Designing a minibinder against an HTH-type transcriptional regulator from Lentisphaerota

Target sequence: MTPASRDIPSPIRSLIEAAGHFTQSLGLGRVLGQIYAFLYFTPHPRTLDDLTHALGISKGSASMGVRQLAQWGALEPVWVKGDRKDYYRARDNFGRILKNILQDMAGKRLEASAMALTEAEHAIHPHPSPGIDPDSEAFIQQRLETLRAFQHKIQSAWGSFAVGFLSK

Starting binder: SGLPERQLRAIGAAVSFIVREETGSDSEPAQREATRNATKIAVVLGADPDEARRVIRQEVRRLASS

Folding the sequences together gives this model.
Amino acid sequence: MTPASRDIPSPIRSLIEAAGHFTQSLGLGRVLGQIYAFLYFTPHPRTLDDLTHALGISKGSASMGVRQLAQWGALEPVWVKGDRKDYYRARDNFGRILKNILQDMAGKRLEASAMALTEAEHAIHPHPSPGIDPDSEAFIQQRLETLRAFQHKIQSAWGSFAVGFLSK
Amino acid sequence: SGLPERQLRAIGAAVSFIVREETGSDSEPAQREATRNATKIAVVLGADPDEARRVIRQEVRRLASS
């Protein structure tokens, strides 16, 4: 905890830590939960510098965290007349925020799988890999094509599921 | 290769909250819906289906009874 965090009432500080533990448990890292909880319990919009001082995080971490939370609809920008700084405020649409988080997490996992298959296909197909004979390369290429077809089926099924549940 | 139990419980808690917000209910049908959907998400994220369902069901039941 930094000196700035001592200005946060102890019960609010505990809620910030709990939110950090929650996002850490989801695999998203502690910072996102801490930023959201701080803004949620703060009656006034805050800047990135406010976040760094209150939470003891770098400005880079604050900037990336705010961007991700905004993408999930968890934050909104606030215009302060006469001030060039960007201000942010938490939104309280918890159900939509959680749906967006879960949809994004699962989608990123599926995209990572698709990218891994693409990288493997490129490593083999445009030119022979050193140390792999042609018969082994052909076998591996056939296996990669099979996995690609399966991955496509899973990604399509996920899309239908997300529309039916997570996108409501 | 699976997901830690704490992550399975967090997913279960998140989906349980969503179902309660949408249905207004912690009934057994709502608990089953939350367990089913949270398990599907966990499997996409790499969880073993049987372990995910077991851990998530326990967490959903715990939250409904609290």
């Amino acid at each position: 905890m930094t000196p700035a965090s001592r200005d946060i009432p102890s019960p609010i500080r505990s809620l910030i830590e709990a939110a950090g533990h929650f996002t850490q448990s989801l695999g998203l890292g502690r910072v996102l939960g801490q930023i959201y909880a701080f803004l949620y319990f703060t009656p006034h919009p805050r800047t990135l510098d406010d976040l760094t001082h209150a939470l003891g995080i770098s400005k880079g971490s604050a900037s990336m965290g705010v961007r991700q939370l905004a993408q999930w609809g968890a934050l909104e920008p606030v215009w302060v007349k006469g001030d060039r700084k960007d201000y942010y405020r938490a939104r309280d649409n918890f159900g939509r925020i959680l749906k967006n988080i879960l949809q994004d997490m699962a989608g990123k996992r599926l995209e990572a799988s698709a990218m891994a298959l693409t990288e493997a296909e490129h490593a083999i197909h445009p030119h022979p890999s050193p140390g792999i004979d042609p018969d082994s390369e052909a076998f591996i290429q056939q296996r990669l094509e099979t996995l690609r077809a399966f991955q496509h089926k899973i990604q399509s099924a996920w899309g239908s599921f997300a529309v039916g549940f997570l996108s409501k | 290769s699976g997901l830690p139990e704490r992550q399975l419980r967090a997913i279960g808690a998140a989906v349980s909250f969503i179902v309660r917000e949408e249905t207004g209910s912690d009934s057994e049908p709502a608990q089953r819906e939350a367990t089913r959907n949270a398990t599907k998400i966990a499997v996409v994220l790499g969880a073993d289906p049987d372990e995910a369902r077991r851990v998530i069901r326990q967490e959903v039941r715990r939250l409904a009874s609290s």

All structures and outcomes here are computed predictions, not measurements.

1. As far as predicted binding goes, A10→V is highly beneficial. In binder helix 1, alanine touches target F22, S25 and L26; valine keeps to F22 and L26, while binder R6 gains target S25 and binder F17 gains target G95. The larger side chain probably fills this hydrophobic patch better in this background. The candidate becomes the template, the best design so far, on which further substitutions are made.

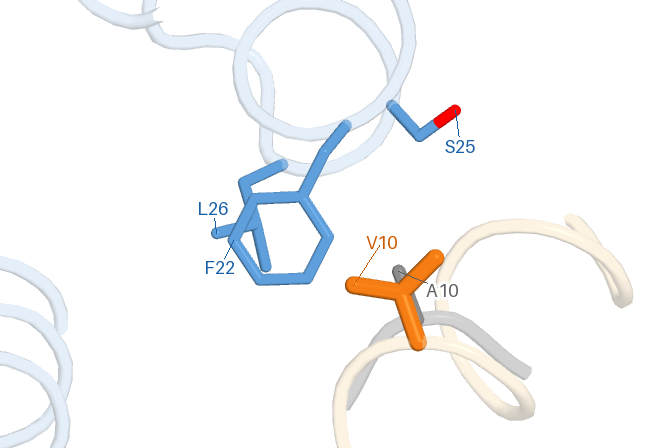
A10→V beside target F22, S25 and L26, with the old side chain gray, the new one orange and target residues blue. Each close-up shows one of several predicted models, with close polar atoms joined by dashes; the description keeps to bonds found in a majority of the models.

2. The set E21→K + N37→M + I41→V is predicted to fall far below the template. Binder E21 hydrogen-bonds to the target's G95 backbone; in helix 2, N37 rests on target F161 and F165, and I41 on L102, W158 and F161. The candidate cannot be placed reliably, so its contacts are unknown, and the template stays.

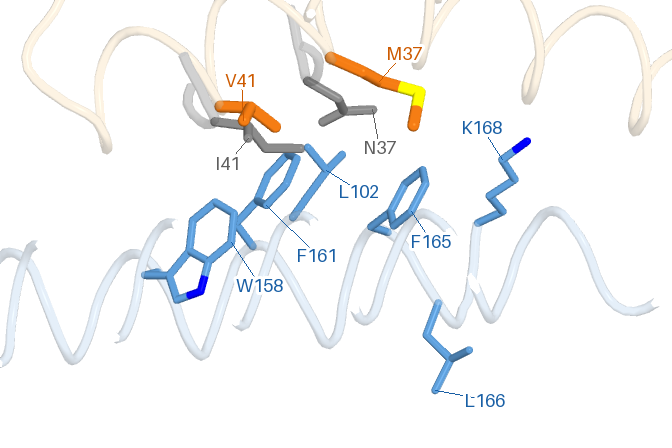
I41→V + N37→M near target L102, W158, F161 and F165.

3. With E22→W + V44→M in place, the binder is expected to greatly underperform the template. Binder E22 forms salt bridges with target K99 and K168, and V44 fits against target A106, L110 and W158. Tryptophan cannot pair charges, and methionine needs more room. Either could explain why no dependable complex emerges.

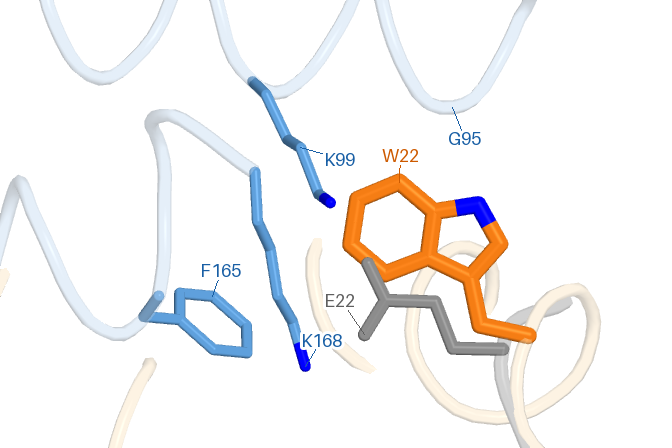
E22→W, overlaid on the template's pose, near target G95, K99, F165 and K168.

4. It seems that N37→F, placed in the template, is very unfavorable to predicted binding. Adding a ring beside target F161 and F165 sounds attractive, yet the binding mode becomes uncertain. Aromatic neighbors evidently do not guarantee a place for another aromatic.

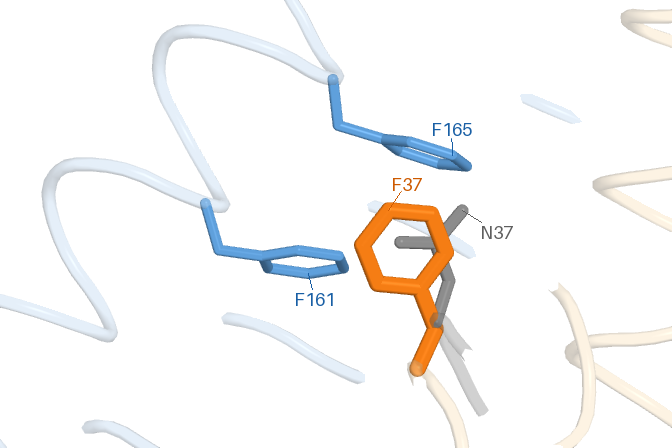
N37→F beside target F161 and F165.

5. With V15→F + E22→R + I41→A, the modelled association deteriorates sharply, leaving no trustworthy pose. The set enlarges a side chain touching target F165, puts positive charge opposite target K99 and K168, and trims the contact with target L102, W158 and F161. Crowding, repulsion and a cavity are all plausible, but cannot be separated.

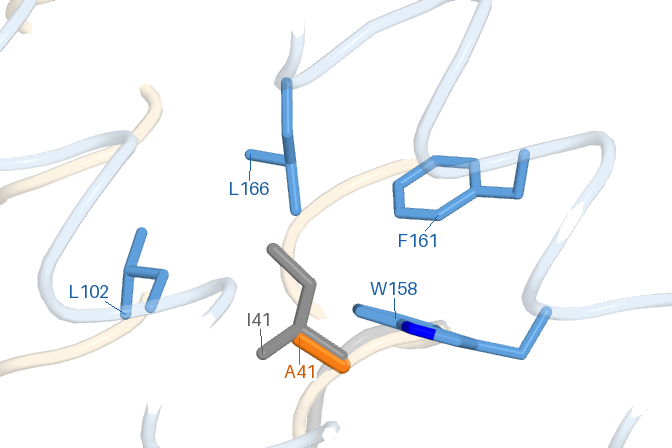
I41→A, overlaid on the template's pose, near target L102, W158, F161 and L166.

6. For predicted binding, E21→I + E22→R + L45→A is highly detrimental. Both acidic side chains go, the partners of the target's G95 backbone and lysines, as does the leucine lying against target M105. With no reliable structure, the blame remains shared.

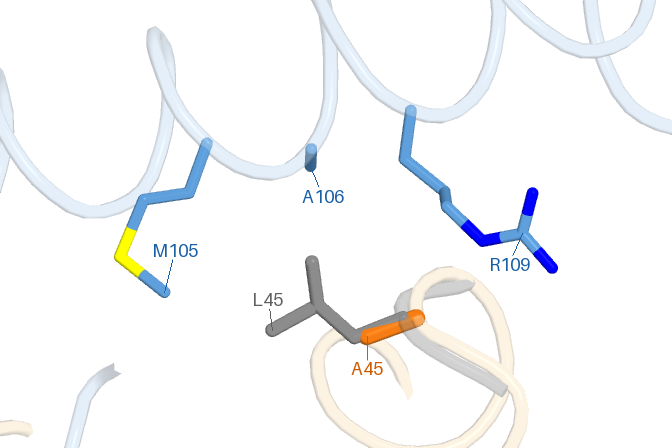
L45→A, overlaid on the template's pose, near target M105, A106 and R109.

7. The substitution E21→K ranks far below the template in prediction and gives no credible docking. Glutamate can accept a hydrogen bond from the target's G95 backbone, whereas the lysine side chain can only donate, and its charge may also repel nearby target K99. This change alone could account for the outcome of candidate 2.

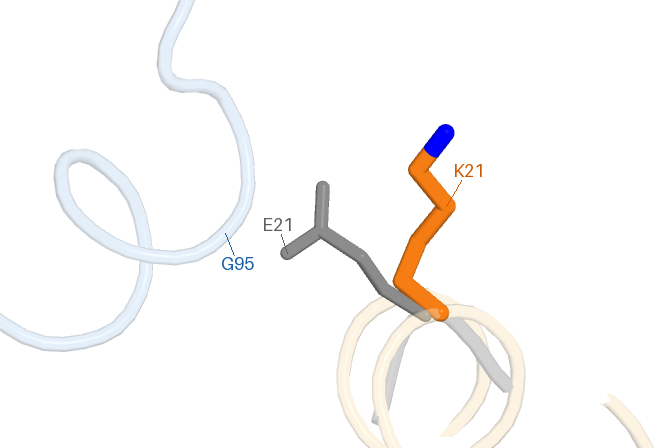
E21→K, overlaid on the template's pose, beside target G95.

8. With V19→S + V44→D in place, the binder is predicted to do much worse than the template, and its position is unresolved. The valines cover target F165 and the A106, L110 and W158 patch, respectively. Polar replacements probably suit these surfaces poorly, especially aspartate, whose charge is costly to bury.

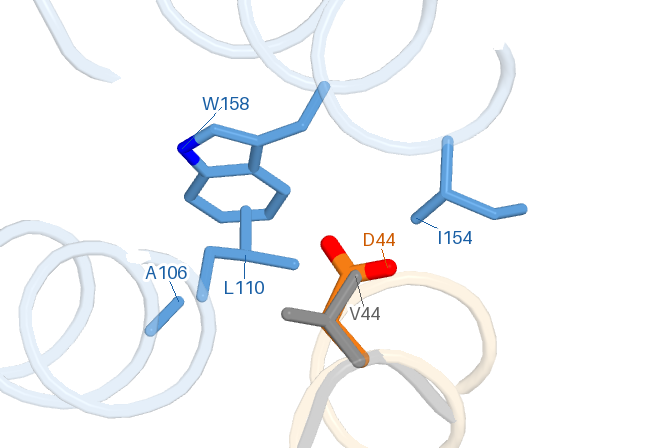
V44→D, overlaid on the template's pose, near target A106, L110, I154 and W158.

9. It seems that N37→I is strongly unfavorable to modelled binding. As with phenylalanine, a hydrophobic replacement beside target F161 and F165 leaves no convincing complex. Binder position 37 may need a polar end that can face water.

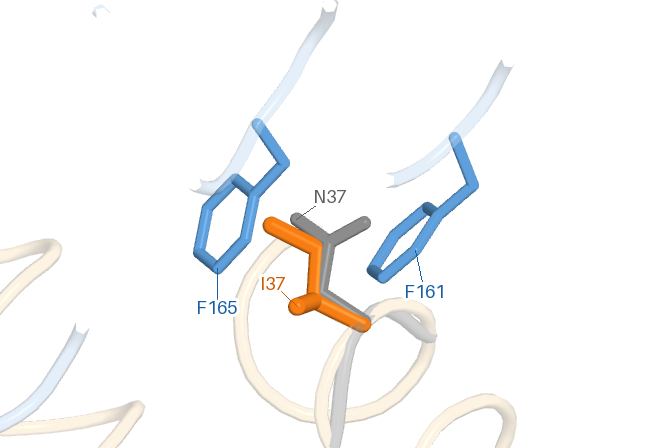
N37→I, overlaid on the template's pose, beside target F161 and F165.

10. With R6→E + N37→K, the predicted association improves. Binder R6 simply touches target S25; glutamate keeps that contact and adds hydrogen bonds to target H21 and S25. Lysine retains target F161 and F165, plausibly laying its carbon chain along the rings with its charge exposed. Neither substitution is tested alone, and both enter the template.

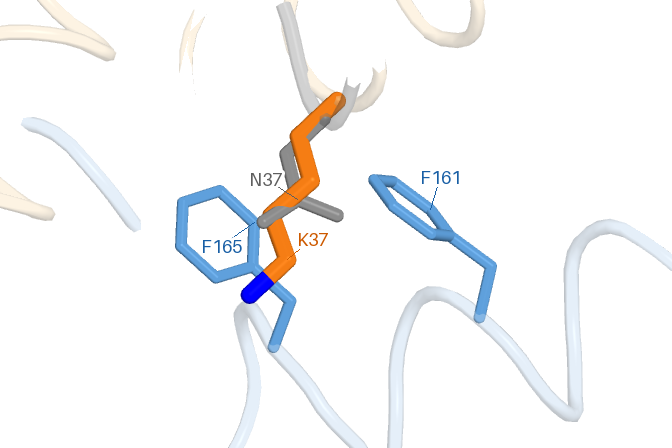
N37→K beside target F161 and F165.

11. As far as computed binding goes, F17→P + E21→D + K37→M is very detrimental, with no clear pose. Proline removes the ring that meets target F94, G95 and L98, and may distort helix 1. Aspartate shortens the reach toward target G95, while methionine removes the polar end at binder position 37. Any of these might contribute.

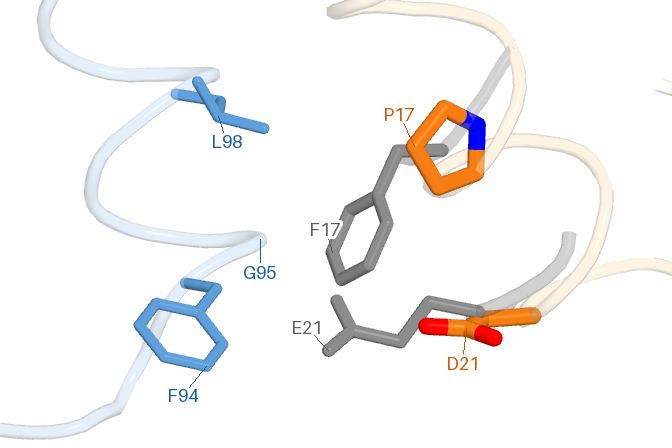
F17→P + E21→D, overlaid on the template's pose, near target F94, G95 and L98.

12. The set E6→N + K37→R + V44→F is expected to trail the template badly and cannot be docked with confidence. Asparagine may not reproduce the bonds to target H21 and S25, and phenylalanine may crowd target A106, L110 and W158. Arginine preserves the charge, but its own effect is hidden by the other changes.

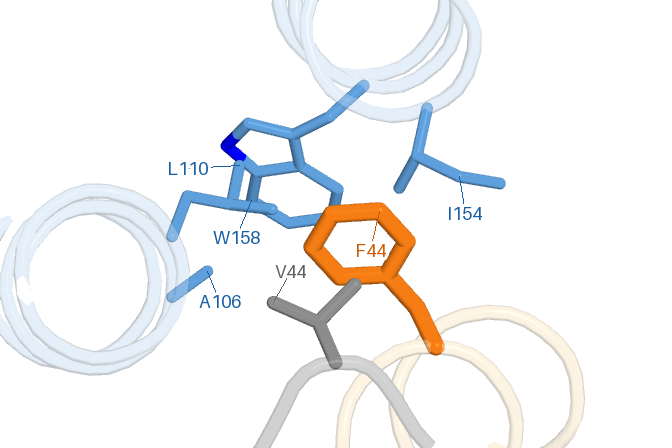
V44→F near target A106, L110, I154 and W158.

13. With Q7→M in place, the binder greatly underperforms the template in prediction. Binder Q7 lies against target S25 and L26 and hydrogen-bonds to the L26 backbone. Methionine cannot supply that bond, which may matter in this background, though the placement is too uncertain to tell.

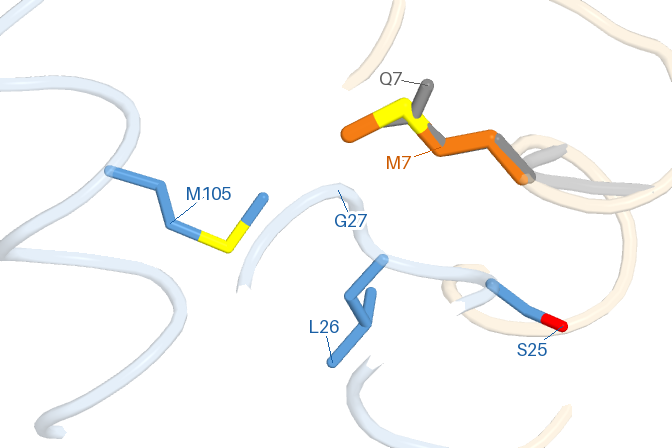
Q7→M, overlaid on the template's pose, near target S25, L26, G27 and M105.

14. It seems that V10→I + I18→N + K37→Y is very unfavorable to predicted binding; no reliable arrangement is found. Binder I18 sits among target L98, K99 and F165, where asparagine would offer less nonpolar surface. Extra bulk against target F22 and L26, or another ring beside F161, could also contribute.

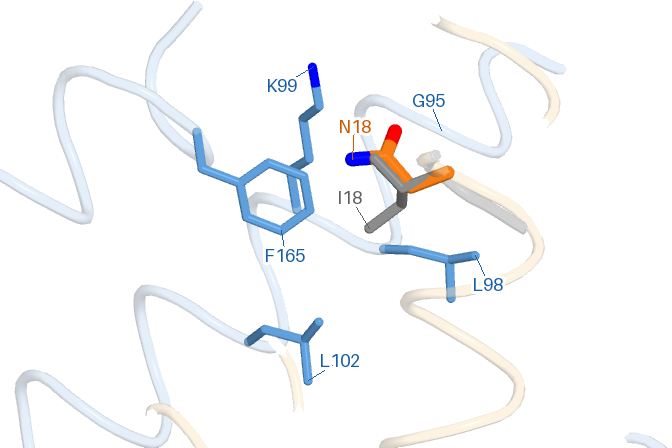
I18→N, overlaid on the template's pose, near target L98, K99, L102 and F165.

15. With Q7→M + V10→A + K40→I, the modelled association improves, and all three enter the template. Methionine keeps target S25 and L26 without the backbone bond, the restored alanine still touches F22, S25 and L26, and isoleucine replaces lysine against F161. Yet Q7→M alone fares badly, and valine earlier beat alanine. Perhaps the smaller residue makes room for methionine one turn away, or isoleucine's nonpolar contact outweighs losses elsewhere. A substitution's value depends on its background.

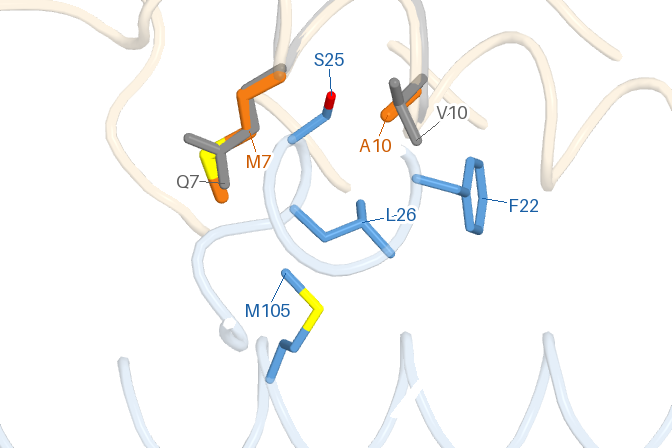
V10→A + Q7→M near target F22, S25, L26 and M105.

16. For predicted binding, A14→V + I40→F + V44→I is highly detrimental. Binder V14 reaches beyond target L98 to F22 and L102, F40 adds A157 and W158 to F161, and I44 keeps valine's partners. However, binder E6 loses its hydrogen bond to target S25, A10 loses target F22, and F17 loses target G95. The added bulk may push helix 1 out of position.

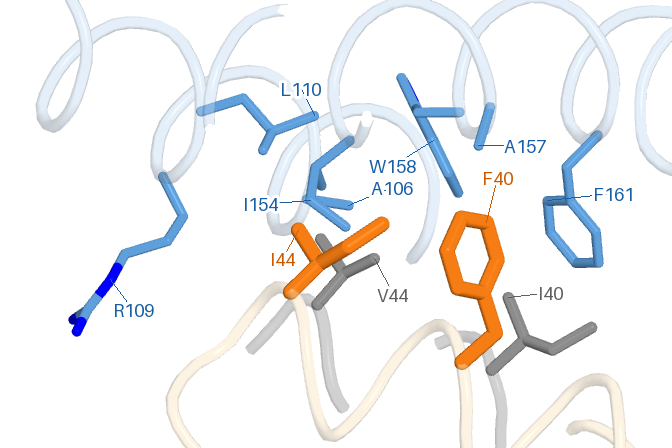
V44→I + I40→F near target A106, L110, A157, W158 and F161.

17. The set M7→R + I18→V + K37→D is predicted to underperform the template. Arginine hydrogen-bonds to the target's S25 and L26 backbone, valine adds target G95 to isoleucine's partners, and aspartate still meets F161 and F165. Target F165 loses binder V19 but gains I41, and binder E22 now touches target K168. These contacts do not readily explain the decline.

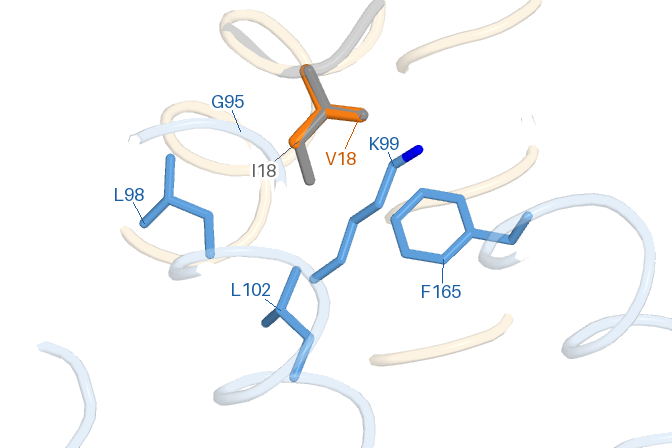
I18→V near target G95, L98, K99, L102 and F165.

18. With F17→V + I41→V + V44→Q in place, the binder is expected to fall far short of the template. Binder V17 keeps only target L98, losing F94 and G95, while V41 retains its partners. Binder Q44 keeps target W158 and gains a backbone hydrogen bond with R109, but gives up A106 and L110. New contacts elsewhere, including binder L45 with target A106, apparently cannot replace the lost hydrophobic packing.

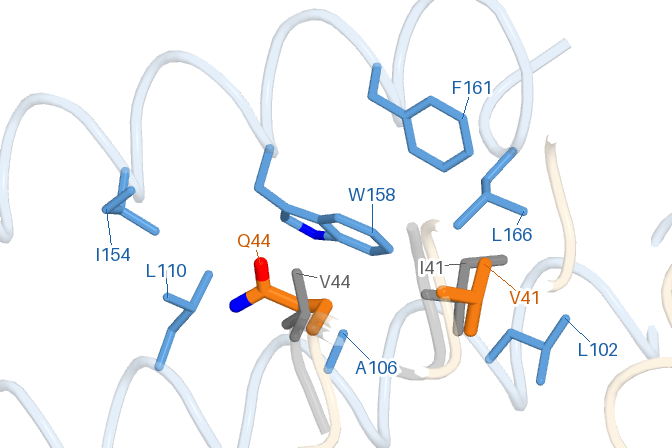
V44→Q + I41→V near target L102, A106, L110, W158 and F161.

The best design is candidate 15, which carries R6→E + Q7→M + N37→K + K40→I relative to the start. It is predicted to bind far better, with a confidently modelled interface.

Final binder: SGLPEEMLRAIGAAVSFIVREETGSDSEPAQREATRKATIIAVVLGADPDEARRVIRQEVRRLASS

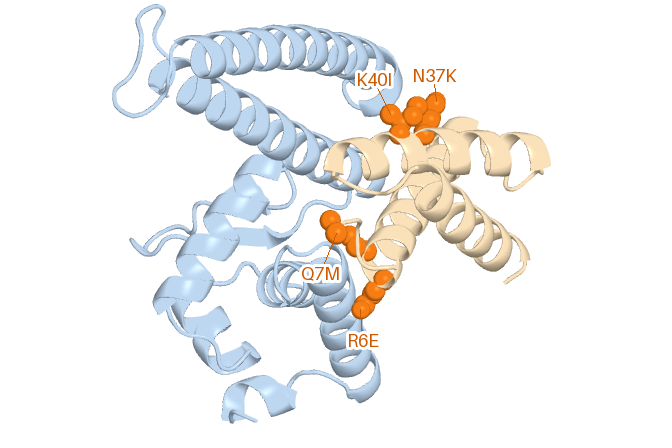
The final complex, with the target pale blue, the binder pale orange and side chains that differ from the start as orange spheres.

The predictions favor two helices presenting closely fitted, mostly hydrophobic side chains. In helix 1, binder M7 and A10 together cover the target's F22, S25 and L26 patch. Small A14, aromatic F17 and aliphatic I18 surround target L98, while binder V15 and V19 meet target F165. In helix 2, aliphatic I40, I41, V44 and L45 cover target F161, L102, W158, A106, L110 and M105. Many of these positions change only in combination, so their individual requirements remain inferences.

Among polar residues, the predictions favor binder E6 for hydrogen bonding to target S25, E22 opposite target K99, glutamate retained at 21, and lysine at 37 alongside E6. They disfavor lysine at 21, phenylalanine or isoleucine at 37, and methionine at 7 without its accompanying substitutions. Sets that remove the charge of E22, shrink F17, or make position 44 larger or polar also fare poorly, and extra contacts alone do not ensure better predicted binding.